# Fitting a nanobody to the strands and helix of SpoIIE

This site posed a problem in mixed chemistry. It offered a β-strand edge with backbone groups available for hydrogen bonding, next to a helix that carried both greasy side chains and arginines. A binder had to cover the nonpolar surface while accommodating the polar groups around it.

The target was Stage II sporulation protein E (SpoIIE) from Chloroflexota, possibly a single domain of it: MAALRHGIAHRPKRGEQVSGDAYVIAEADGAVTIGLVDGLGSGEAAAEASRRAVRCITLNSTADLRELVTRCHEELRGTRGAVMALLRINPKAETVSFVGVGNIGIYAWSAEPIRPVSRGGIVGHYRLPALREFTYHYTPGDLFVLYSDGVADGLIADKDLPALGRIDPQAMADIIAQRYGVEHDDVTVITVC

The starting binder was a 125-residue nanobody: QVQLVESGGGSVQAGGSLRLSCAASGNNIEDQTIGWFRQGPGKEREGVASILPLLGRTYYTDSVKGRFTISQDNAKNTIYLQMNSLKPEDTAMYFCAGNLNVIVLKINEGDFDYWGRGTQVTVSS

Predicted starting complex, target first:
Amino acid sequence: MAALRHGIAHRPKRGEQVSGDAYVIAEADGAVTIGLVDGLGSGEAAAEASRRAVRCITLNSTADLRELVTRCHEELRGTRGAVMALLRINPKAETVSFVGVGNIGIYAWSAEPIRPVSRGGIVGHYRLPALREFTYHYTPGDLFVLYSDGVADGLIADKDLPALGRIDPQAMADIIAQRYGVEHDDVTVITVC
Amino acid sequence: QVQLVESGGGSVQAGGSLRLSCAASGNNIEDQTIGWFRQGPGKEREGVASILPLLGRTYYTDSVKGRFTISQDNAKNTIYLQMNSLKPEDTAMYFCAGNLNVIVLKINEGDFDYWGRGTQVTVSS
Repeated sequence: MAALRHGIAHRPKRGEQVSGDAYVIAEADGAVTIGLVDGLGSGEAAAEASRRAVRCITLNSTADLRELVTRCHEELRGTRGAVMALLRINPKAETVSFVGVGNIGIYAWSAEPIRPVSRGGIVGHYRLPALREFTYHYTPGDLFVLYSDGVADGLIADKDLPALGRIDPQAMADIIAQRYGVEHDDVTVITVC
Repeated sequence: QVQLVESGGGSVQAGGSLRLSCAASGNNIEDQTIGWFRQGPGKEREGVASILPLLGRTYYTDSVKGRFTISQDNAKNTIYLQMNSLKPEDTAMYFCAGNLNVIVLKINEGDFDYWGRGTQVTVSS
């Protein structure tokens, strides 16, 4: 049994009581689905969009990742809309899959190259782009980070993070938020190993 | 602003039962993960049980499995912990905690953002 461990750093931007970001980490059928949703704008209206998306993902957590995004798109009509990334790790099947819309960051320190890309767009507004689900071979010990746009991409070049994350994903998430998070935006960092 | 208020604590003899309540305000319990933690004398705080009300999915630590039941009443925006067959080692301050995000995994203290003030449970021999 390969028990996945996680770390979460999550806080609203300075001056807000609630984050416009939301997340889900759910285990079902031996797979873990991780969603990070960044509601557009800030405060309560952004939080409404992101939490409605998380509710949708939760209720449908075993569905295909593209189907999840399509369902979220319909659920978020009338809200500010959101960007999102979904990552599904199935250790038994030795797979990891990804779908992303917008600018949620993702990076992997992995035995085999894992470099998925997101499509431009806003979930809940206009027409979704043609979604692409990336599927890769998963190796135990592969380390993933998802982060909202309040976190600078410089974390990818930080050579100390992968060793830390494999030992203590929570410490890794906290350090990323501290070093690379910005005060004027919501910050969410999810690490998984 | 989300607030959690525990009630239902008290003293009971071993073998007895108590029901704890965690009343939430400021948000709907269906939009949260809710957990119960406890801290016994001289011990670190530990997870007891959790529930994801949206799915009705529950988790229990091994030491309480079969004796404790976590449940929800959405109309009252309240989570309950029914504690049966109580033992002196169940004596602790019991805390309700919440997270406005979804985590359906083993109970970790660091996964919870909002904490109640606690309610004392004392189980005498």

Numbering runs sequentially along each chain, without an antibody scheme. All the complexes were computer models, and every binding outcome is a prediction drawn from them. Each step was made on the best design so far, called the parent, and compared with it.

## CDR3 at the strand edge and CDR2 at the helix

Step 1 made N101F in the binder's CDR3, where Asn101 had rested against target Ala22 and Tyr23 and hydrogen-bonded to the Tyr23 backbone. The variant scored far below the parent and could not be placed confidently on the target. Phenylalanine cannot supply an amide's hydrogen bond, and in this version of the loop its ring apparently offered too little in return.

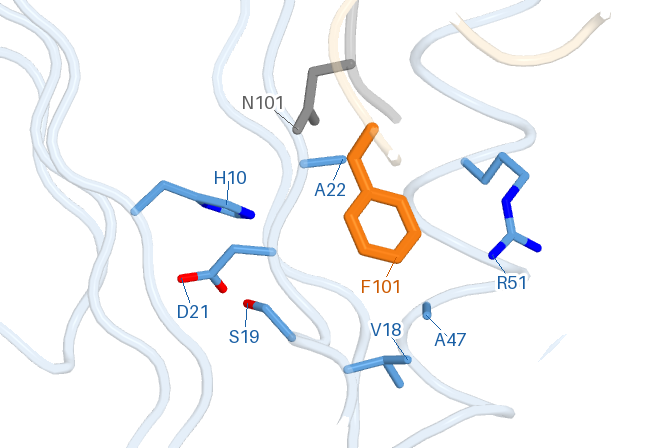
N101F near target His10, Ala22 and Arg51, with the old side chain in gray, the new one in orange and target residues in blue. The close-ups each come from a single predicted structure, whose polar contacts are dashed; the description keeps to bonds found in a majority of the models.

Step 2 introduced L54F in CDR2. The binder's leucine had lain against Arg55, Thr58 and Leu59 of the target helix. The result was greatly inferior by the score, with no reliable binding geometry. Both residues are hydrophobic, so shape was the likelier problem: a rigid ring may not have fitted where a branched chain had.

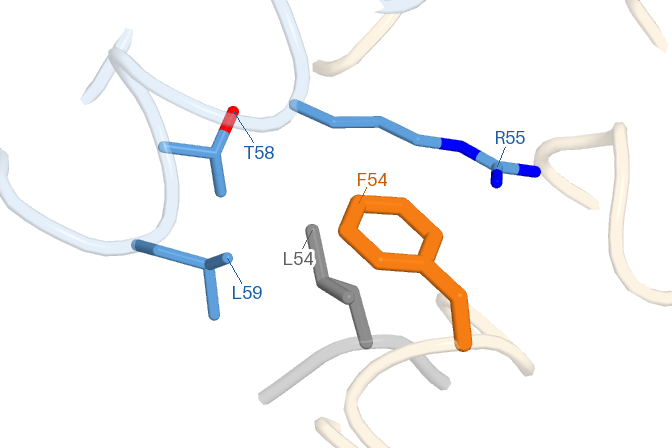
L54F beside target Arg55, Thr58 and Leu59.

Step 3 combined I103V, V104L and K106Q in CDR3. Ile103 had packed against target Tyr23, Val104 had paired backbones with target Ile25, and Lys106 had no lasting contact. This design scored above the parent and replaced it. Val103 only grazed the target, and Gln106 stayed free. Leu104 kept the pairing and reached target Ala26, while binder Leu105 gained contact with target His6. The loop may have settled more closely along the strand, though no single substitution could be credited.

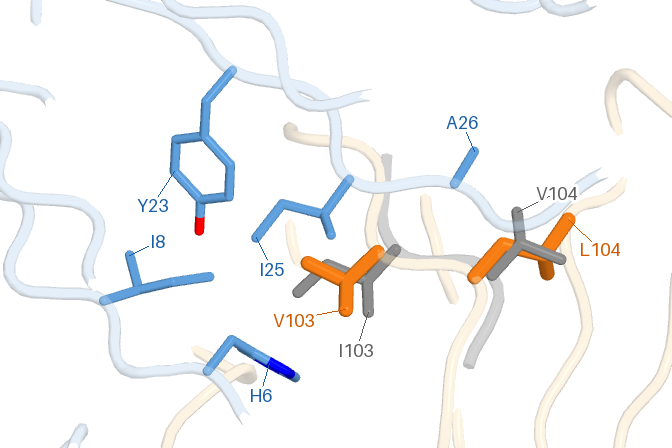
I103V and V104L with target His6, Ile8, Tyr23, Ile25 and Ala26.

Step 4 brought together L55A, V103I and D111Y. Binder Leu55 had covered target Thr58 and Leu59, Val103 had brushed His6, Ile8, Tyr23 and Ile25, and Asp111 had hydrogen-bonded to His6. By the score, the variant was inferior. Tyr111 bonded to His6 and packed against it and Ile8, but Ala55 scarcely reached Thr58. Ile103 turned up against Val24, Val54 and Thr58, while binder Val102 lost target Val54 and binder Leu105 lost target Glu27. A shifted loop and thinner helix coverage may have outweighed the tyrosine's gains.

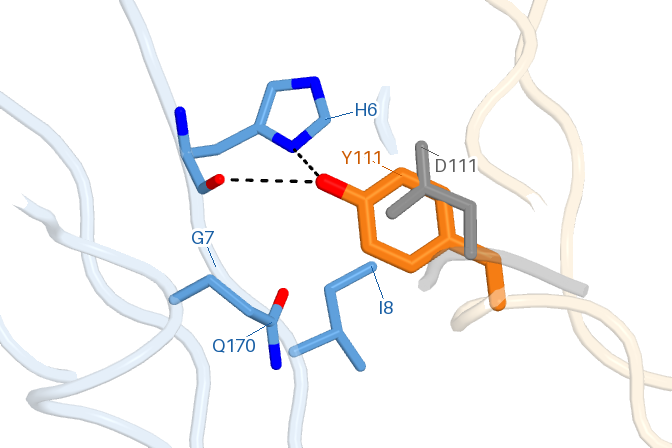
D111Y near target His6, Ile8 and Gln170.

## Around the loop contacts with Glu27 and Arg51

Step 5 made R57D, L100E and V103Y. The binder's Arg57 had donated a hydrogen bond to the backbone of target Glu27, Leu100 had just reached target Arg51, and Val103 had sat lightly on the strands. The score fell far below the parent's, and no dependable pose emerged. An aspartate near Glu27 could have been repelled, or the tyrosine could have crowded the strands.

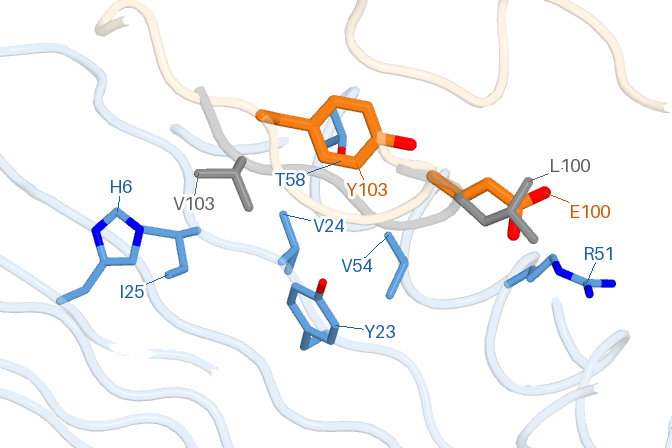
V103Y and L100E with target residues including Tyr23, Ile25 and Arg51.

In step 6 the substitutions were D31A, L54M, R57K and L100I. Asp31 in CDR1 had formed a salt bridge with target Arg55, and Leu54 had packed on the same helix. Arg57 had bonded to the Glu27 backbone, and Leu100 had skimmed Arg51. This set was also far inferior by the score, its placement uncertain. Removing the salt bridge while reshaping the nearby leucine plausibly loosened the hold on the helix.

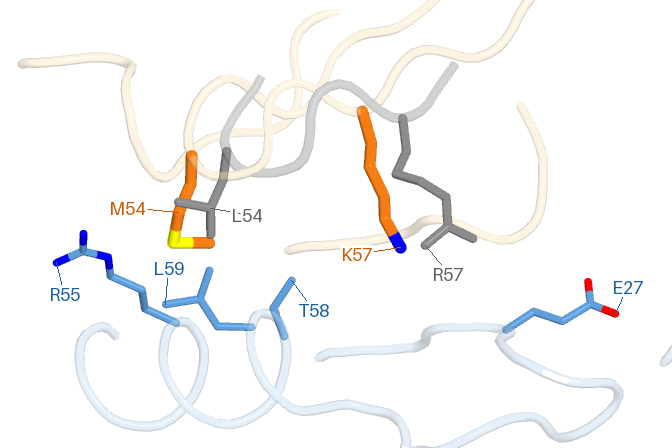
L54M and R57K with target Glu27, Arg55, Thr58 and Leu59.

Step 7 tried R57L, V103I and Q106R. Of the old residues, Arg57 had bonded to target Glu27, Val103 had made only glancing contacts, and Gln106 had touched nothing consistently. The variant scored well below the parent and lacked a convincing pose. Leucine cannot make the arginine's side-chain hydrogen bond, which may have contributed. Isoleucine at 103 had been compatible with a pose in earlier designs.

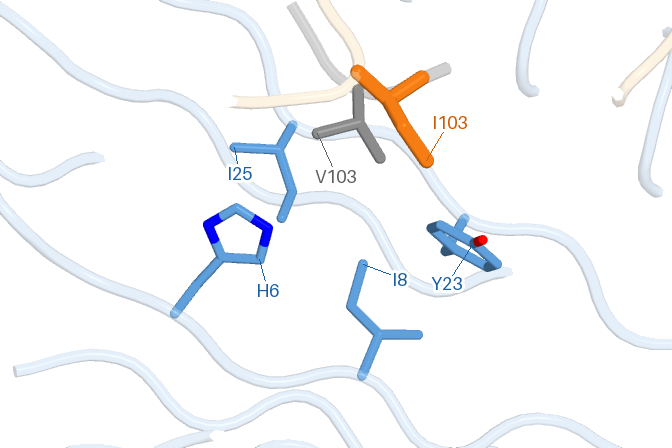
V103I among target His6, Ile8, Tyr23 and Ile25.

Step 8 combined R57Y, N101W, L104N and Q106Y. Arg57 had bonded to target Glu27, Asn101 to His10 and the Tyr23 backbone, and Leu104 to the Ile25 backbone while also touching Ala26. Gln106 had been free. The design was inferior by a wide margin, and its position on the target was unresolved. With polar contacts and strand packing altered together, the cause could not be singled out.

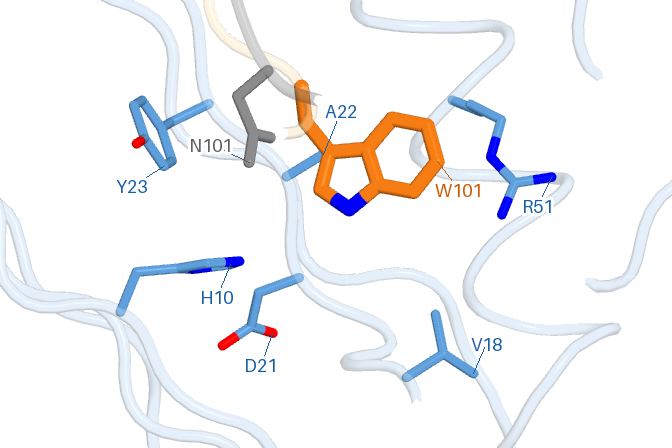
N101W near target His10, Ala22, Tyr23 and Arg51.

## CDR3 across the sheet and the adjoining helix

Step 9 made L105M alone. Binder Leu105 had nestled among target His6, Ile25, Glu27 and Val32. The variant scored about level with the parent, which was retained. Methionine kept His6 and Ile25 and exchanged Glu27 and Val32 for Leu4, while binder Asn108 gained hydrogen bonds to His6. The patch seemed to accept either aliphatic chain, with gains and losses roughly cancelling.

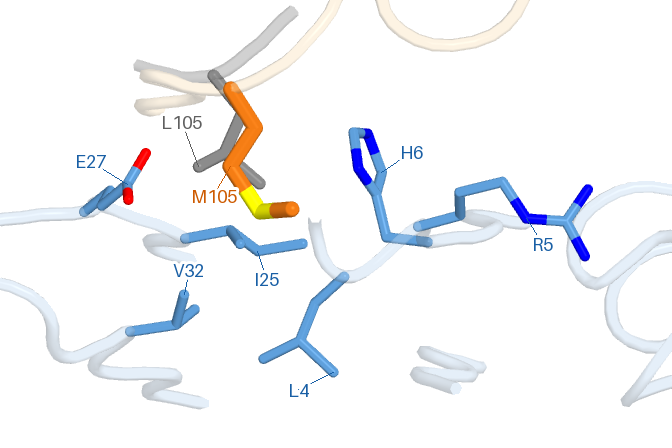
L105M with target Leu4, His6, Ile25, Glu27 and Val32.

Step 10 repeated N101F, now on the step 3 parent, in which Asn101 had bonded to target His10 and the Tyr23 backbone. Again it scored far below, with no trustworthy pose. The changes at binder positions 103, 104 and 106 had evidently not prepared the loop to trade those bonds for a ring.

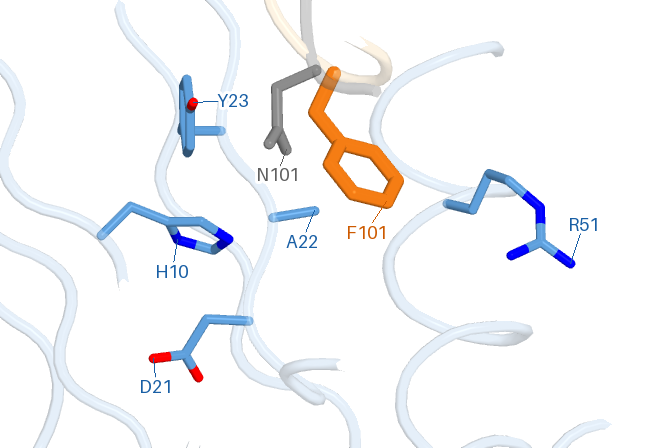
N101F beside target His10, Asp21, Ala22, Tyr23 and Arg51.

Step 11 tested N101W by itself, replacing the same asparagine and its contacts with His10 and Tyr23. It proved greatly inferior by the score, and the complex was poorly defined. The bulky indole probably could not reproduce the amide's geometry. This substitution alone would have sufficed to explain the loss in step 8.

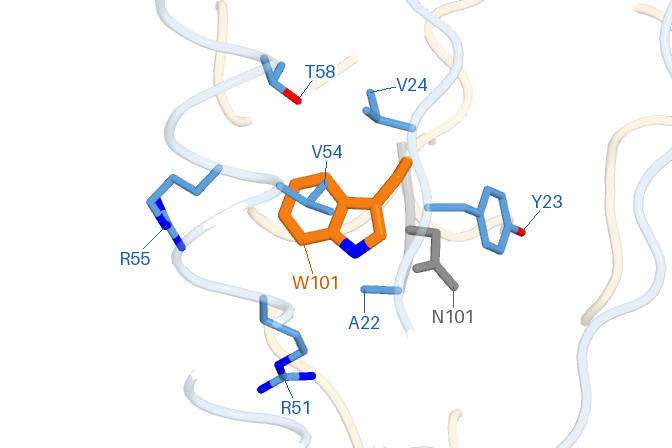
N101W with target residues including Ala22, Tyr23, Val24 and Arg51.

Step 12 joined L100E, N101F, V102F and L105M. Leu100 had grazed target Arg51, and Asn101 had bonded to His10 and Tyr23. Val102 had paired with the Tyr23 and Ile25 backbones while packing on Val24, Val54 and Thr58, and Leu105 had occupied the patch around Ile25. The combination was superior by the score and became the parent.

Glu100 formed a salt bridge with target Arg51, and Phe101 lay against His10, Ala22 and Tyr23. Phe102 gave up the Tyr23 pairing but kept its other contacts and added Arg55. Met105 touched Leu4, His6, Ile25 and Val32. Elsewhere, binder Asn108 bonded to target His6, and binder Leu104 left target Ala26. Since N101F had scored so poorly alone, its ring probably depended on the new neighbors, perhaps through a reseating of the loop.

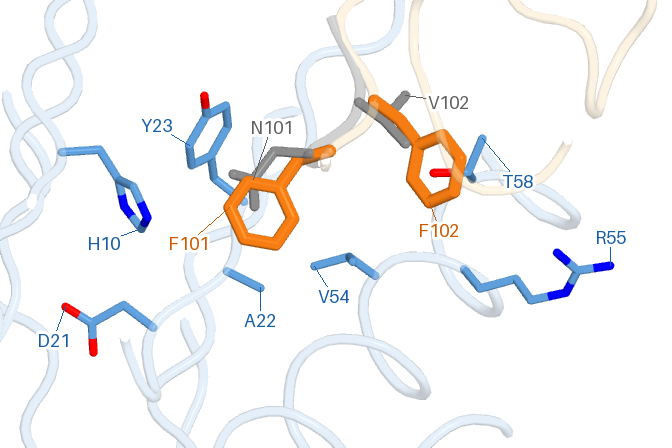
V102F and N101F with target His10, Ala22, Tyr23, Val54, Arg55 and Thr58.

## The helix face and the margins of the strands

Step 13 made D31Y, L55I, R57K and L104F. Asp31 had paired with target Arg55, Leu55 had covered Thr58 and Leu59, Arg57 had bonded to Glu27, and Leu104 had made backbone bonds to Ile25 and Glu27. The variant scored below the parent. Lys57 and Phe104 preserved those bonds, and binder Phe101 reached target Arg51. However, Tyr31 merely leaned on Arg55, and Ile55 touched only Leu59. The lost salt bridge and reduced helix contact were the likeliest costs.

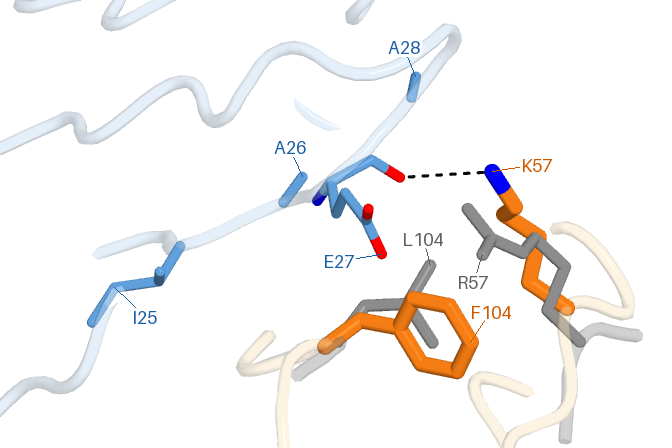
L104F and R57K along target Ile25, Ala26, Glu27 and Ala28.

Step 14 was F101V, at the binder ring that had covered target His10, Ala22 and Tyr23. Its score dropped far below the parent's, and no credible pose remained. Valine presumably offered neither the ring's broad surface nor an amide's hydrogen bonds.

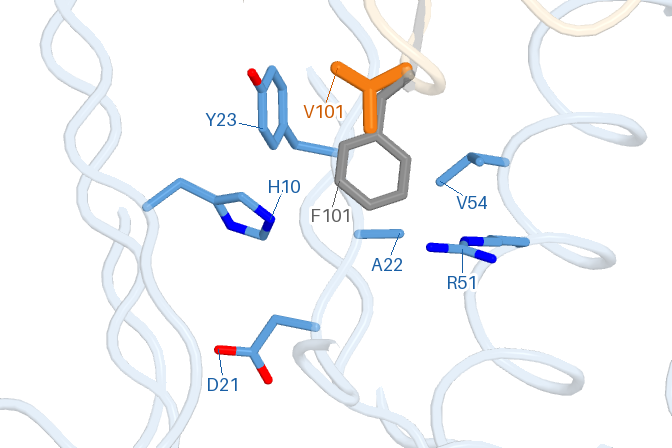
F101V near target His10, Ala22, Tyr23 and Arg51.

Step 15 made L55T, where the binder's leucine had rested on target Thr58 and Leu59. This variant scored above the parent and was carried forward. Threonine kept both contacts. Farther away, binder Gln106 picked up target Arg5, and binder Asp111 stopped packing against target His6. A compact, partly polar residue may have suited this spot, but the contacts did not clearly explain the gain.

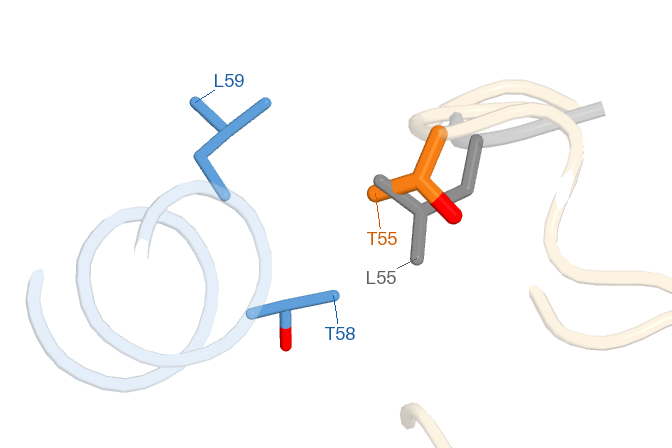
L55T against target Thr58 and Leu59.

Step 16 introduced L54D, R57N, N99D and L104E. Leu54 had packed on the helix, Arg57 had by now bonded to target Ser61, Asn99 had bonded to Tyr23, and Leu104 had paired with Ile25 and Glu27. The design was far inferior by the score and could not be positioned with confidence. Carboxylates are costly to shield from water, so putting them in place of interface leucines, one near target Glu27, was a plausible cause.

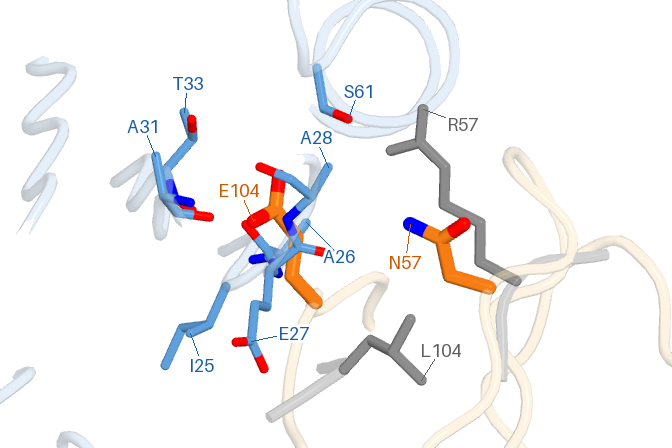
L104E and R57N near target Ile25, Glu27 and Ser61, with the variant laid onto the parent's pose.

Step 17 combined F101Q, M105F and Q106W. Phe101 had touched target His10, Ala22, Tyr23 and Arg51, Met105 had spanned Leu4, Arg5, His6, Ile25 and Val32, and Gln106 had rested on Arg5. The variant scored far below the parent, although it kept a pose. Gln101 bonded to the Tyr23 backbone but lost His10 and Arg51. Phe105 exchanged Arg5 for Glu27, Trp106 only brushed His6, and binder Thr55 lost target Thr58. The restored hydrogen bond apparently could not offset the packing lost across the interface.

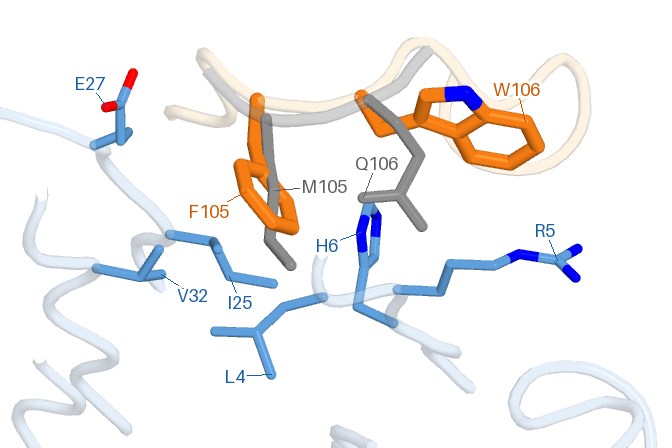
M105F and Q106W with target Leu4, Arg5, His6, Ile25, Glu27 and Val32.

## The interface as a whole

The best design came from step 15 and carried L55T, L100E, N101F, V102F, I103V, V104L, K106Q and L105M. It scored far above the starting nanobody, and its predicted interface was confident.

Its sequence was: QVQLVESGGGSVQAGGSLRLSCAASGNNIEDQTIGWFRQGPGKEREGVASILPLTGRTYYTDSVKGRFTISQDNAKNTIYLQMNSLKPEDTAMYFCAGNEFFVLMQINEGDFDYWGRGTQVTVSS

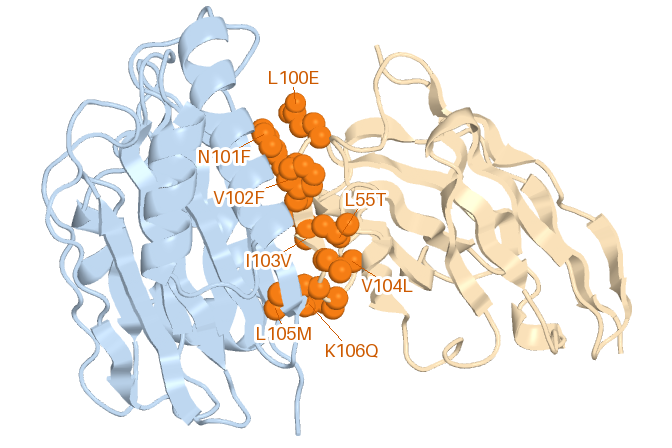
The whole final complex, with the target in pale blue, the binder in pale orange and side chains that differ from the start as orange spheres.

The predictions favored a CDR3 that paired with the target's strand edge, through binder positions 102 and 104 to the Ile25 and Glu27 backbones. Glu100, Phe101 and Phe102 were favored as a group, supplying an acid for target Arg51, a ring over His10 and Tyr23, and another between Val24 and the helix. Position 105 accepted leucine or methionine, and small Val103 accompanied the gains. Polar Asn99 bonded to target Tyr23, as did Asn108 and Asp111 to target His6.

At the helix, the models favored leucine at binder position 54 and threonine at 55. Asp31 opposite target Arg55 and Arg57 near target Ser61 looked worth keeping, though neither was tested alone.

The clearest things to avoid were phenylalanine at 54, a ring at 101 without the accompanying loop changes, and valine at 101 once those changes were in place. Acids at 54, 57 and 104 were also suspect, but that evidence came only from combined substitutions.